The target is a sulfurtransferase TusA family protein from Oceanirhabdus.

Target sequence: MIQVDARGLACPQPIMKARDIIAENPQEFEIIVDTGAPKTNVPRFIKRSGYKVELIEKEDEVTIIARR

Starting binder sequence: SMKKIKKKLKKINRRLAKKYRKSPKLKKGFKFMSEVIDLFEEDDSPEELKSQLLGFVRWLREKKKNAHIPENAEFGLISDSDLDELEREIKNVQ

Structure prediction before any mutation:
Amino acid sequence: MIQVDARGLACPQPIMKARDIIAENPQEFEIIVDTGAPKTNVPRFIKRSGYKVELIEKEDEVTIIARR
Amino acid sequence: SMKKIKKKLKKINRRLAKKYRKSPKLKKGFKFMSEVIDLFEEDDSPEELKSQLLGFVRWLREKKKNAHIPENAEFGLISDSDLDELEREIKNVQ
């Protein structure tokens, strides 16, 4: 399963990384983001790209698991 | 309202996409940012939307600064005055 770390990246880089993963057309992947705006916007982008999304939240980060 | 703010900010992106339509990377960048604006919902903070778009301006400045790298060369085409105007417009939207 593709796993990408997007922590510490400024907008729009976390969404761009998700876009680049989705361009590979995977059935599943994980992306790790910081809390704040990426926690909200990256899952929205992934959902609009046709994936179901599960979030695993920790104090300082969110792991986004995408499947279709 | 967030709907009105999104409309204003997308108008700016459309103008810049048209101005730089001969640069595939700049045109795609502004189209992508219009998609990012569309991710914001009515109950989200306008300040957070502004912060995302100001981050986009900062990202463009960084790509332009590194236009000596072949991958980034097209970003050298965007003028500093357009970036300054874009930043000003984002900060002033209500």

All structures and outcomes here come from comparing computed models of the interface, not from measurements.

## Step 1: Positions 39 and 40

Q: What do the binder substitutions L39→K, in helix 2, and F40→V, in the following loop, do together?

A: They are predicted to be harmless but bring no gain, so the starting design stays. The binder shifts: K39 keeps leucine's contacts with target F45 and R48 but trades R44 for S49, while V40 loses phenylalanine's packing against target N41. New contacts elsewhere may compensate.

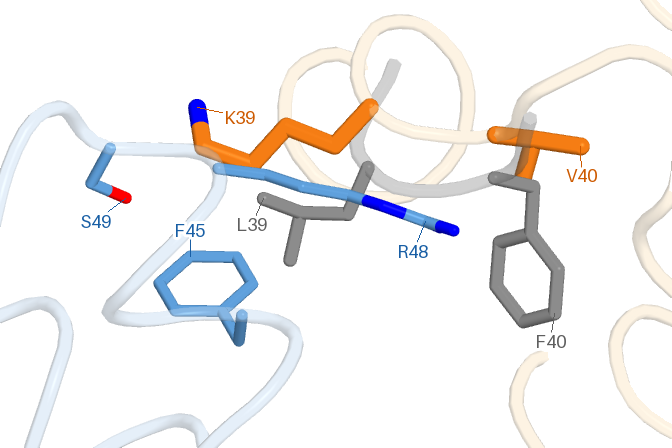
L39→K and F40→V near target F45, R48 and S49, with the old binder overlaid on the new pose, old side chains gray, new ones orange and target residues blue. Throughout, dashed lines are the polar contacts of just the one model drawn; the discussion ignores those that don't recur across predictions.

## Step 2: Position 52

Q: How does Q52→K, in helix 3, fare?

A: The modelled interface deteriorates. Glutamine rests against target C11 and A37, whereas the lysine variant cannot be placed reliably. A positive charge may suit this uncharged patch poorly.

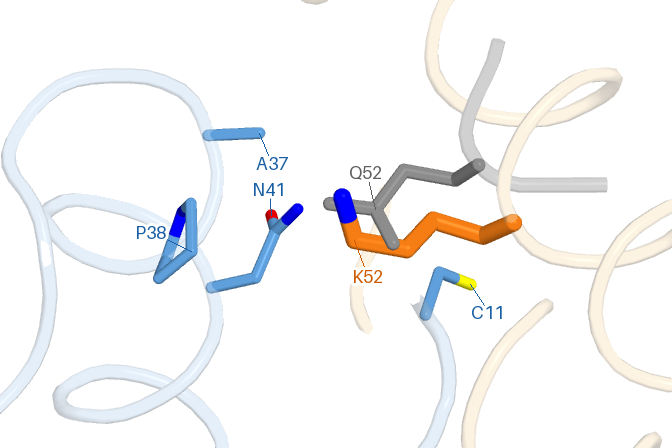
Q52→K with target C11, A37, P38 and N41.

## Step 3: Position 36

Q: What follows from V36→D in helix 2?

A: It is expected to hurt badly. Valine meets target I15, and with aspartate no dependable arrangement emerges. Burying a charge against a hydrophobic side chain is the likely cost.

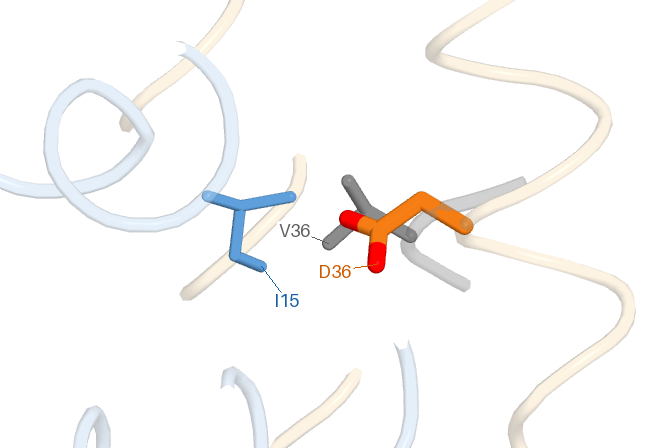
V36→D beside target I15.

## Step 4: Position 44

Q: Does D44→E, in the loop between helices 2 and 3, matter?

A: Yes, the modelled interface improves, making this the best design so far. Both acids form a salt bridge with target R44. Glutamate's extra reach may let the binder settle differently: its K28 and E35 gain salt bridges to target D20 and R19, respectively, although some packing is lost.

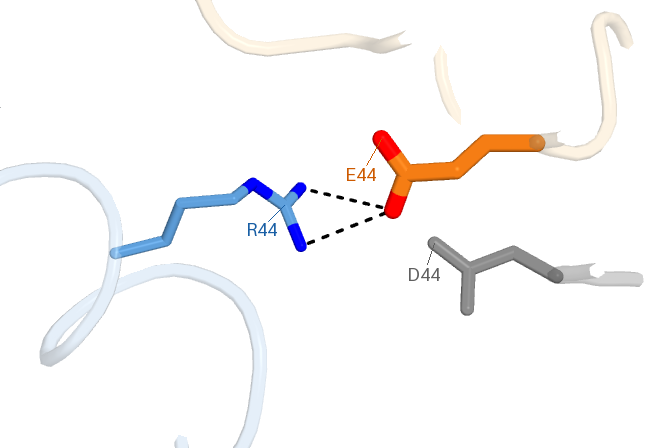
Binder D44→E beside target R44.

## Step 5: Positions 41, 44 and 52

Q: What happens when the loop substitutions E41→D and E44→M accompany Q52→E?

A: The set is predicted to be very harmful. D41 preserves a salt bridge to target R48, but M44 can only pack against target R44. E52 exchanges contact with target C11 for a hydrogen bond to N41. The lost charge pair at position 44 may contribute, though no cause is isolated.

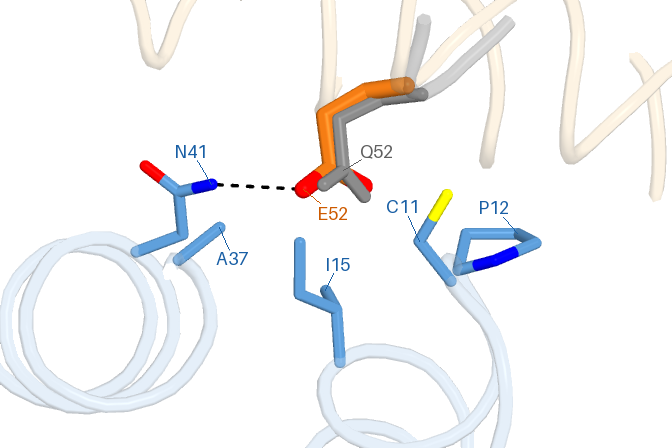
Q52→E among target C11, P12, I15, A37 and N41.

## Step 6: Position 29

Q: What is the effect of G29→E in helix 2?

A: The modelled interface deteriorates sharply. Glycine has no consistent target partner, and glutamate only grazes target M16. The binder moves, and its F32 leaves target P12 and M16 while gaining F45. The rearrangement may be responsible, since the new side chain's own contact explains little.

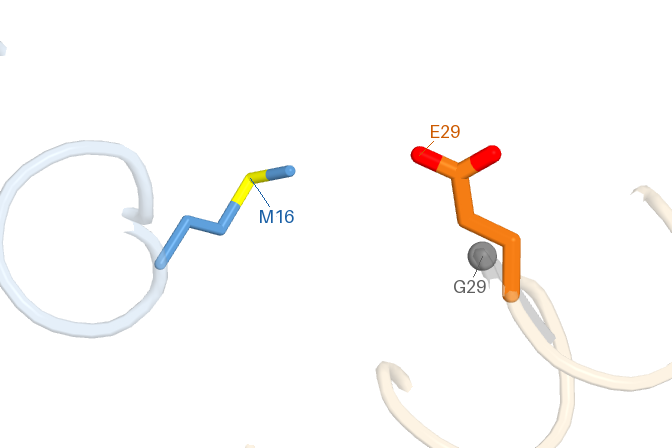
G29→E near target M16.

## Step 7: Position 52

Q: How does Q52→M do on its own?

A: It is expected to hurt considerably. Where glutamine packs against target C11, methionine also reaches P12, I15 and N41. Binder K28 loses its salt bridge to target D20, which may matter. Touching more residues evidently does not guarantee a better prediction.

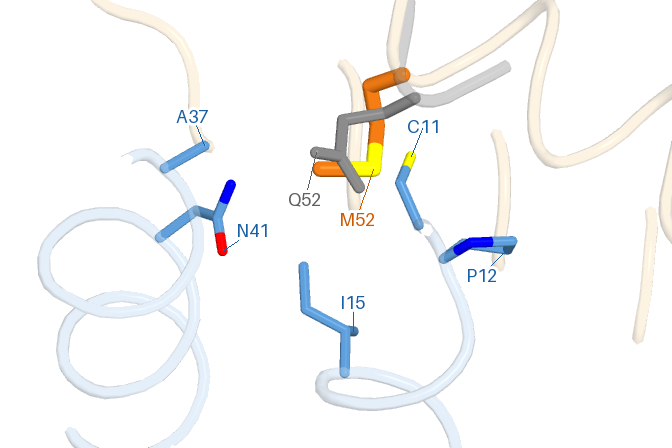
Q52→M with target C11, P12, I15, A37 and N41.

## Step 8: Positions 41, 44 and 52

Q: What if Q52→M comes with E41→K and E44→D?

A: The combination is predicted to be harmful relative to the step 4 design. M52 lies against target C11, I15 and N41, and D44 maintains the bridge to target R44. K41, however, gives up the salt bridge with target R48, plausibly because lysine and arginine repel.

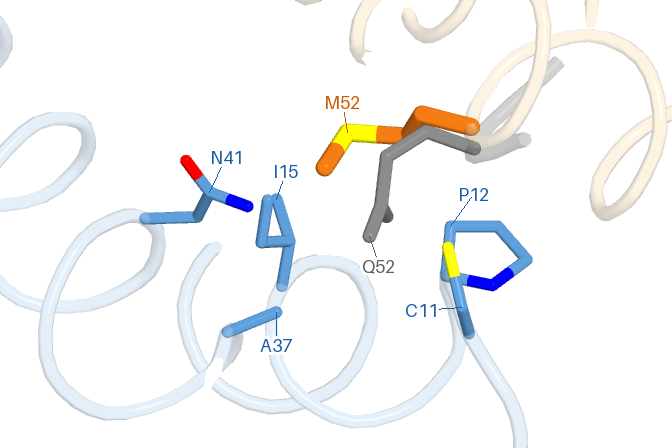
Q52→M amid target C11, P12, I15, A37 and N41.

## Step 9: Positions 29 and 40

Q: How does G29→E fare alongside the loop substitution F40→Y?

A: The pair is expected to help, and both join E44 in the best design so far. Unlike glycine, E29 forms a salt bridge with target R19, which binder E35 releases. Y40 brushes target N41, as phenylalanine does, and also R44. Given step 6, tyrosine seems to change how E29 is accommodated, though its light contacts do not show how.

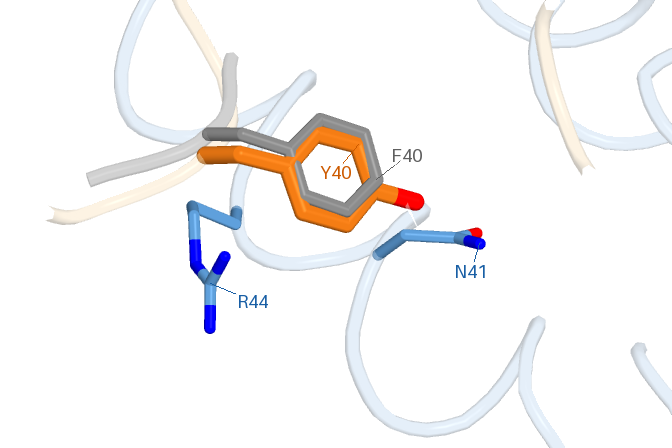
F40→Y near target N41 and R44.

## Step 10: Positions 39 and 58

Q: What comes of L39→A in helix 2 with R58→Y in helix 3?

A: The modelled interface deteriorates. Leucine covers target N41, R44 and F45, while alanine meets R44 and R48 and lacks the backbone hydrogen bond to R44. Y58 loses arginine's faint contact with target C11. Reduced hydrophobic bulk at position 39 is a plausible cause, but it is not tested alone.

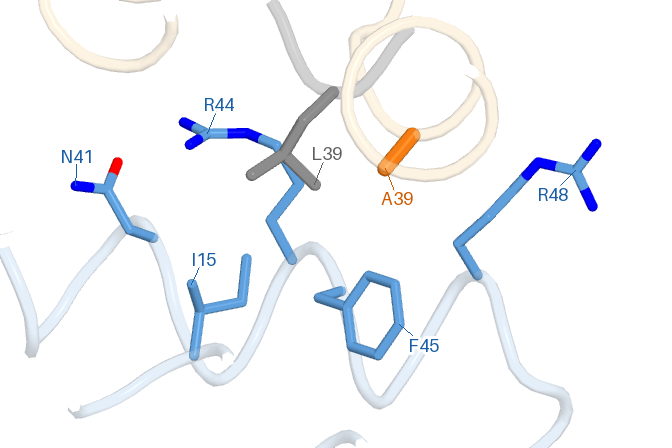
L39→A with target I15, N41, R44, F45 and R48.

## Step 11: Positions 28 and 56

Q: What do K28→M in helix 2 and F56→W in helix 3 do?

A: Together they are expected to hurt. M28 removes a positive charge near target R19 but sacrifices the salt bridge to D20 and most contact with R19. W56, although larger than phenylalanine, keeps target P12 and loses M16. Either loss could be responsible.

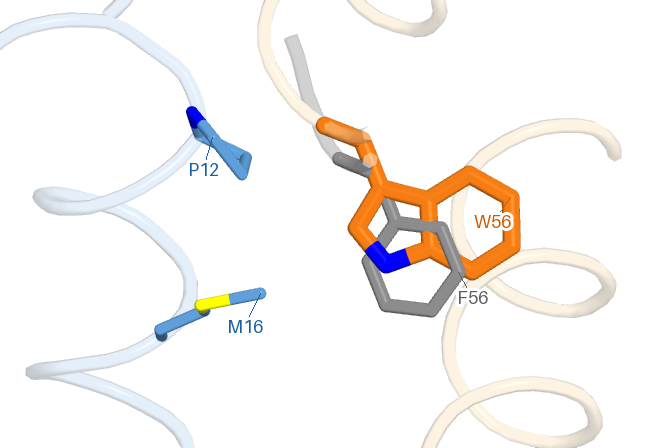
F56→W beside target P12 and M16.

## Step 12: Position 32

Q: How does the design respond to F32→Y in helix 2?

A: The modelled interface deteriorates greatly. Phenylalanine nestles against target P12, I15, M16 and R19, and tyrosine retains all but P12. Its added hydroxyl may be too polar or too bulky for this largely hydrophobic site.

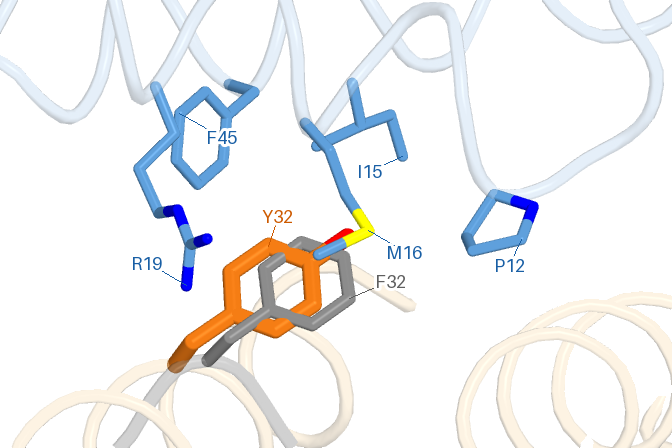
F32→Y among target P12, I15, M16, R19 and F45.

## Step 13: Positions 32, 35 and 52

Q: What results from F32→Q and E35→M, both in helix 2, plus Q52→M?

A: The trio is predicted to be very harmful. Beforehand, F32 sits against the target's P12 to R19 stretch, E35 against target F45 and Q52 against target C11. Afterward, the binder's placement is uncertain. Removing the aromatic ring is a reasonable suspect, though the effects cannot be separated.

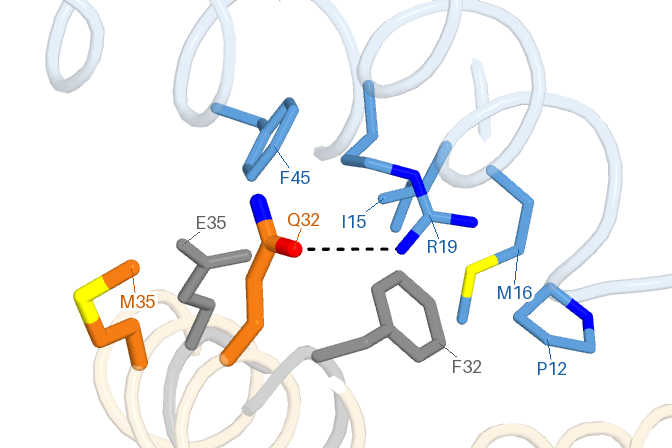
F32→Q and E35→M with target P12, I15, M16, R19 and F45.

## Step 14: Positions 31, 44 and 52

Q: What happens with K31→N in helix 2, E44→D and Q52→M?

A: This set is predicted to be helpful, and all three enter the best design so far. M52 adds target P12 to glutamine's C11 contact, and D44 still pairs with target R44. Binder F32 trades target P12 for F45, while binder D38 and L39 engage target R48. Neither residue at position 31 holds a target contact. Since M52 alone fares poorly in step 7, its value appears to depend on the surrounding sequence.

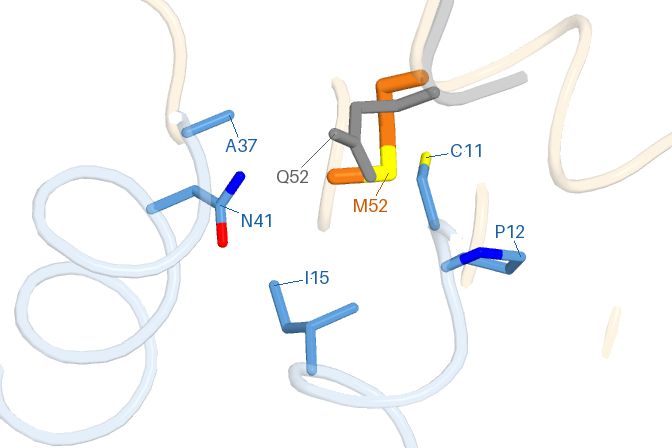
Q52→M near target C11, P12, I15, A37 and N41.

## Step 15: Positions 32, 40 and 41

Q: How do F32→A, Y40→D and E41→L fare together?

A: They are expected to hurt severely, and the variant has no trustworthy docking position. They remove a ring lying against target I15, M16, R19 and F45, a tyrosine skimming target N41 and R44, and an acid paired with R44. Hydrophobic and electrostatic losses probably add up.

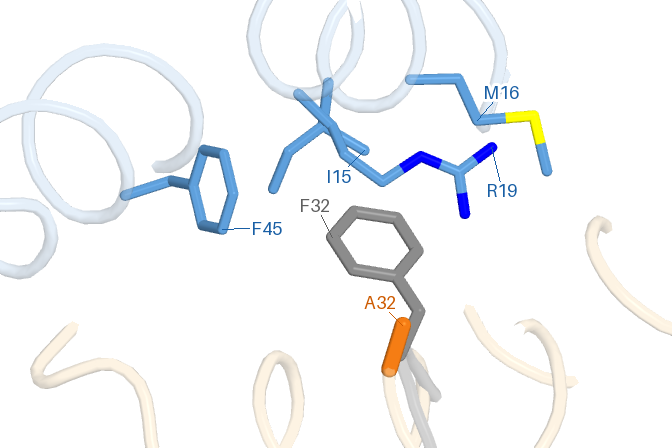
F32→A, overlaid on the earlier design's pose, with target I15, M16, R19 and F45.

## Step 16: Positions 34, 46 and 92

Q: What is the effect of S34→V, P46→A and N92→R, in helices 2, 3 and 5?

A: The modelled interface deteriorates markedly. None of these positions holds a target contact before or after. Binder D38 loses its backbone hydrogen bond to target R48, and binder K28 gains a salt bridge to target D20, but the contacts do not explain so large an effect.

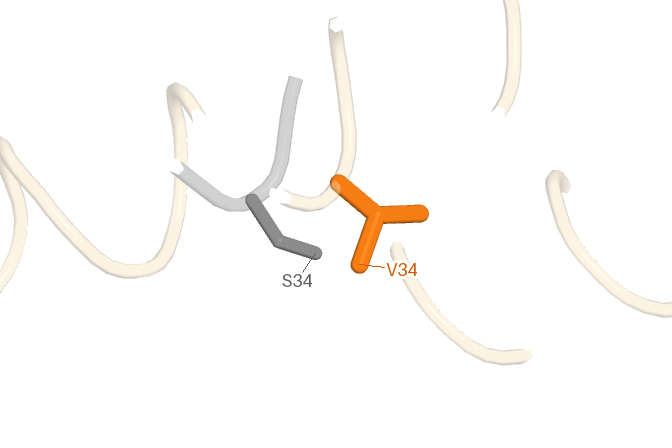
S34→V, with no target residue near enough to draw.

## Step 17: Position 55

Q: What does G55→L do in helix 3?

A: It is predicted to be highly harmful. Glycine just reaches target C11 and P12, and with leucine no reliable complex is found. There is probably too little room for a bulky side chain.

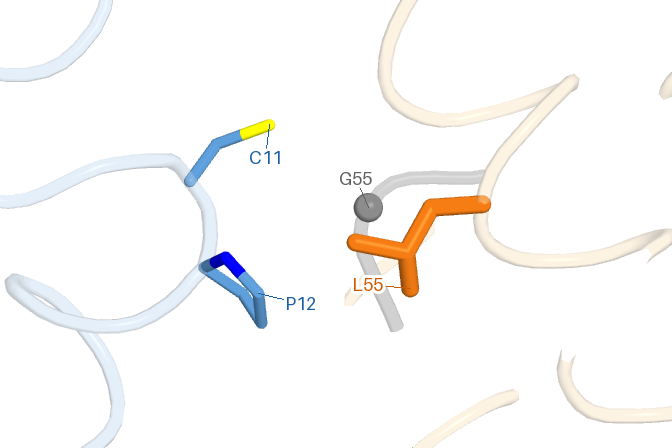
G55→L beside target C11 and P12.

## Step 18: Positions 36 and 39

Q: What follows from V36→N and L39→N in helix 2?

A: The modelled interface deteriorates steeply. N36 contacts target I15 more fully than valine does. N39 keeps target R44 and F45, loses R48 and adds a hydrogen bond to the backbone of N41. That bond may not repay the cost of pulling polar amides out of water and against hydrophobic residues.

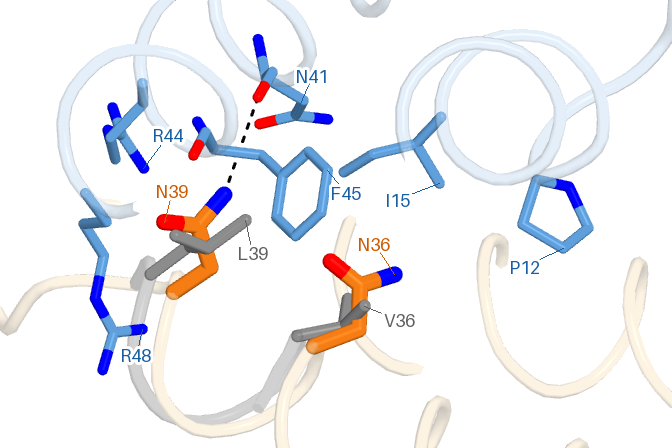
L39→N and V36→N with target P12, I15, N41, R44, F45 and R48.

## Step 19: Positions 28, 40 and 56

Q: How does the design respond to K28→I, Y40→R and F56→V?

A: These substitutions are expected to hurt. I28 removes a like charge near target R19, but R40 introduces one near target R44, while turning tyrosine's light touch on N41 into a hydrogen bond. The smaller V56 keeps target P12 and loses M16. Repulsion and reduced packing may both contribute.

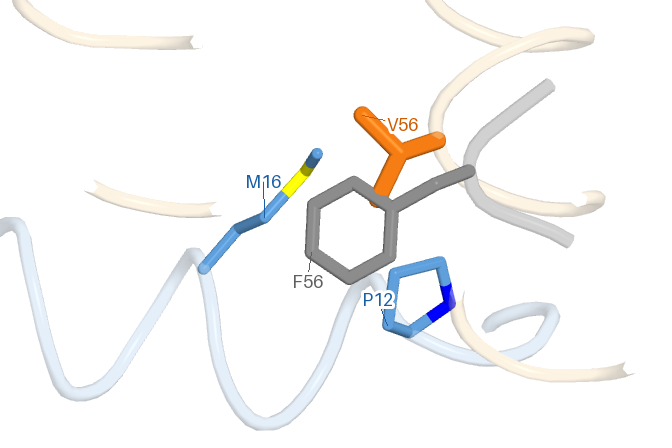
F56→V near target P12 and M16.

## The resulting design

The best design overall comes from step 14. It carries G29→E, K31→N, F40→Y and Q52→M, with position 44 back to aspartate. Its interface is confidently predicted and greatly improved over the starting model.

Final binder sequence: SMKKIKKKLKKINRRLAKKYRKSPKLKKEFNFMSEVIDLYEEDDSPEELKSMLLGFVRWLREKKKNAHIPENAEFGLISDSDLDELEREIKNVQ

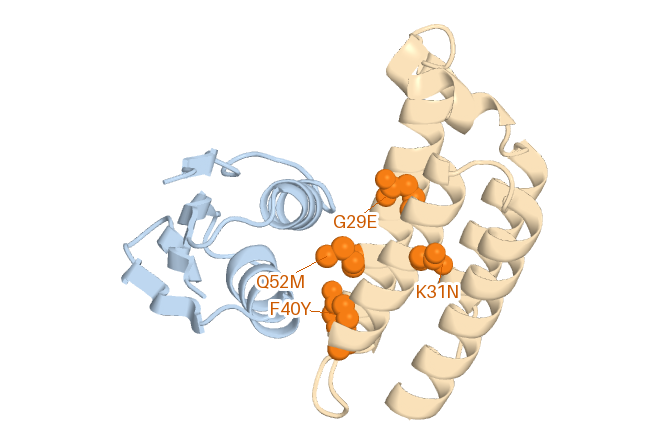
The whole final complex, with the target pale blue, the binder pale orange and side chains that differ from the start as orange spheres.

## What this target wants

The predictions favor a hydrophobic center built from binder helices 2 and 3. Phenylalanine at position 32 covers target I15, M16, R19 and F45, and leucine at 39 lies against target R44, F45 and R48. The binder's aromatic F56 and W59 cover target P12 and M16. Position 52, beside target C11, does best uncharged, with methionine favored only in the final combination.

Around this center, the models favor acids facing arginines: binder E29 pairs with target R19, and binder E41 and D44 with target R44. Either acid can make the bridge from position 44, while E29 is favored together with Y40 but not alone. Binder D38 and L39 add backbone hydrogen bonds to target R48 and R44.

Single substitutions argue against tyrosine at binder position 32, aspartate at 36, lysine at 52 and leucine in place of G55. Less directly, combined substitutions caution against shrinking F32 or L39, placing asparagines at 36 and 39, replacing F56, or stripping the loop of its acids.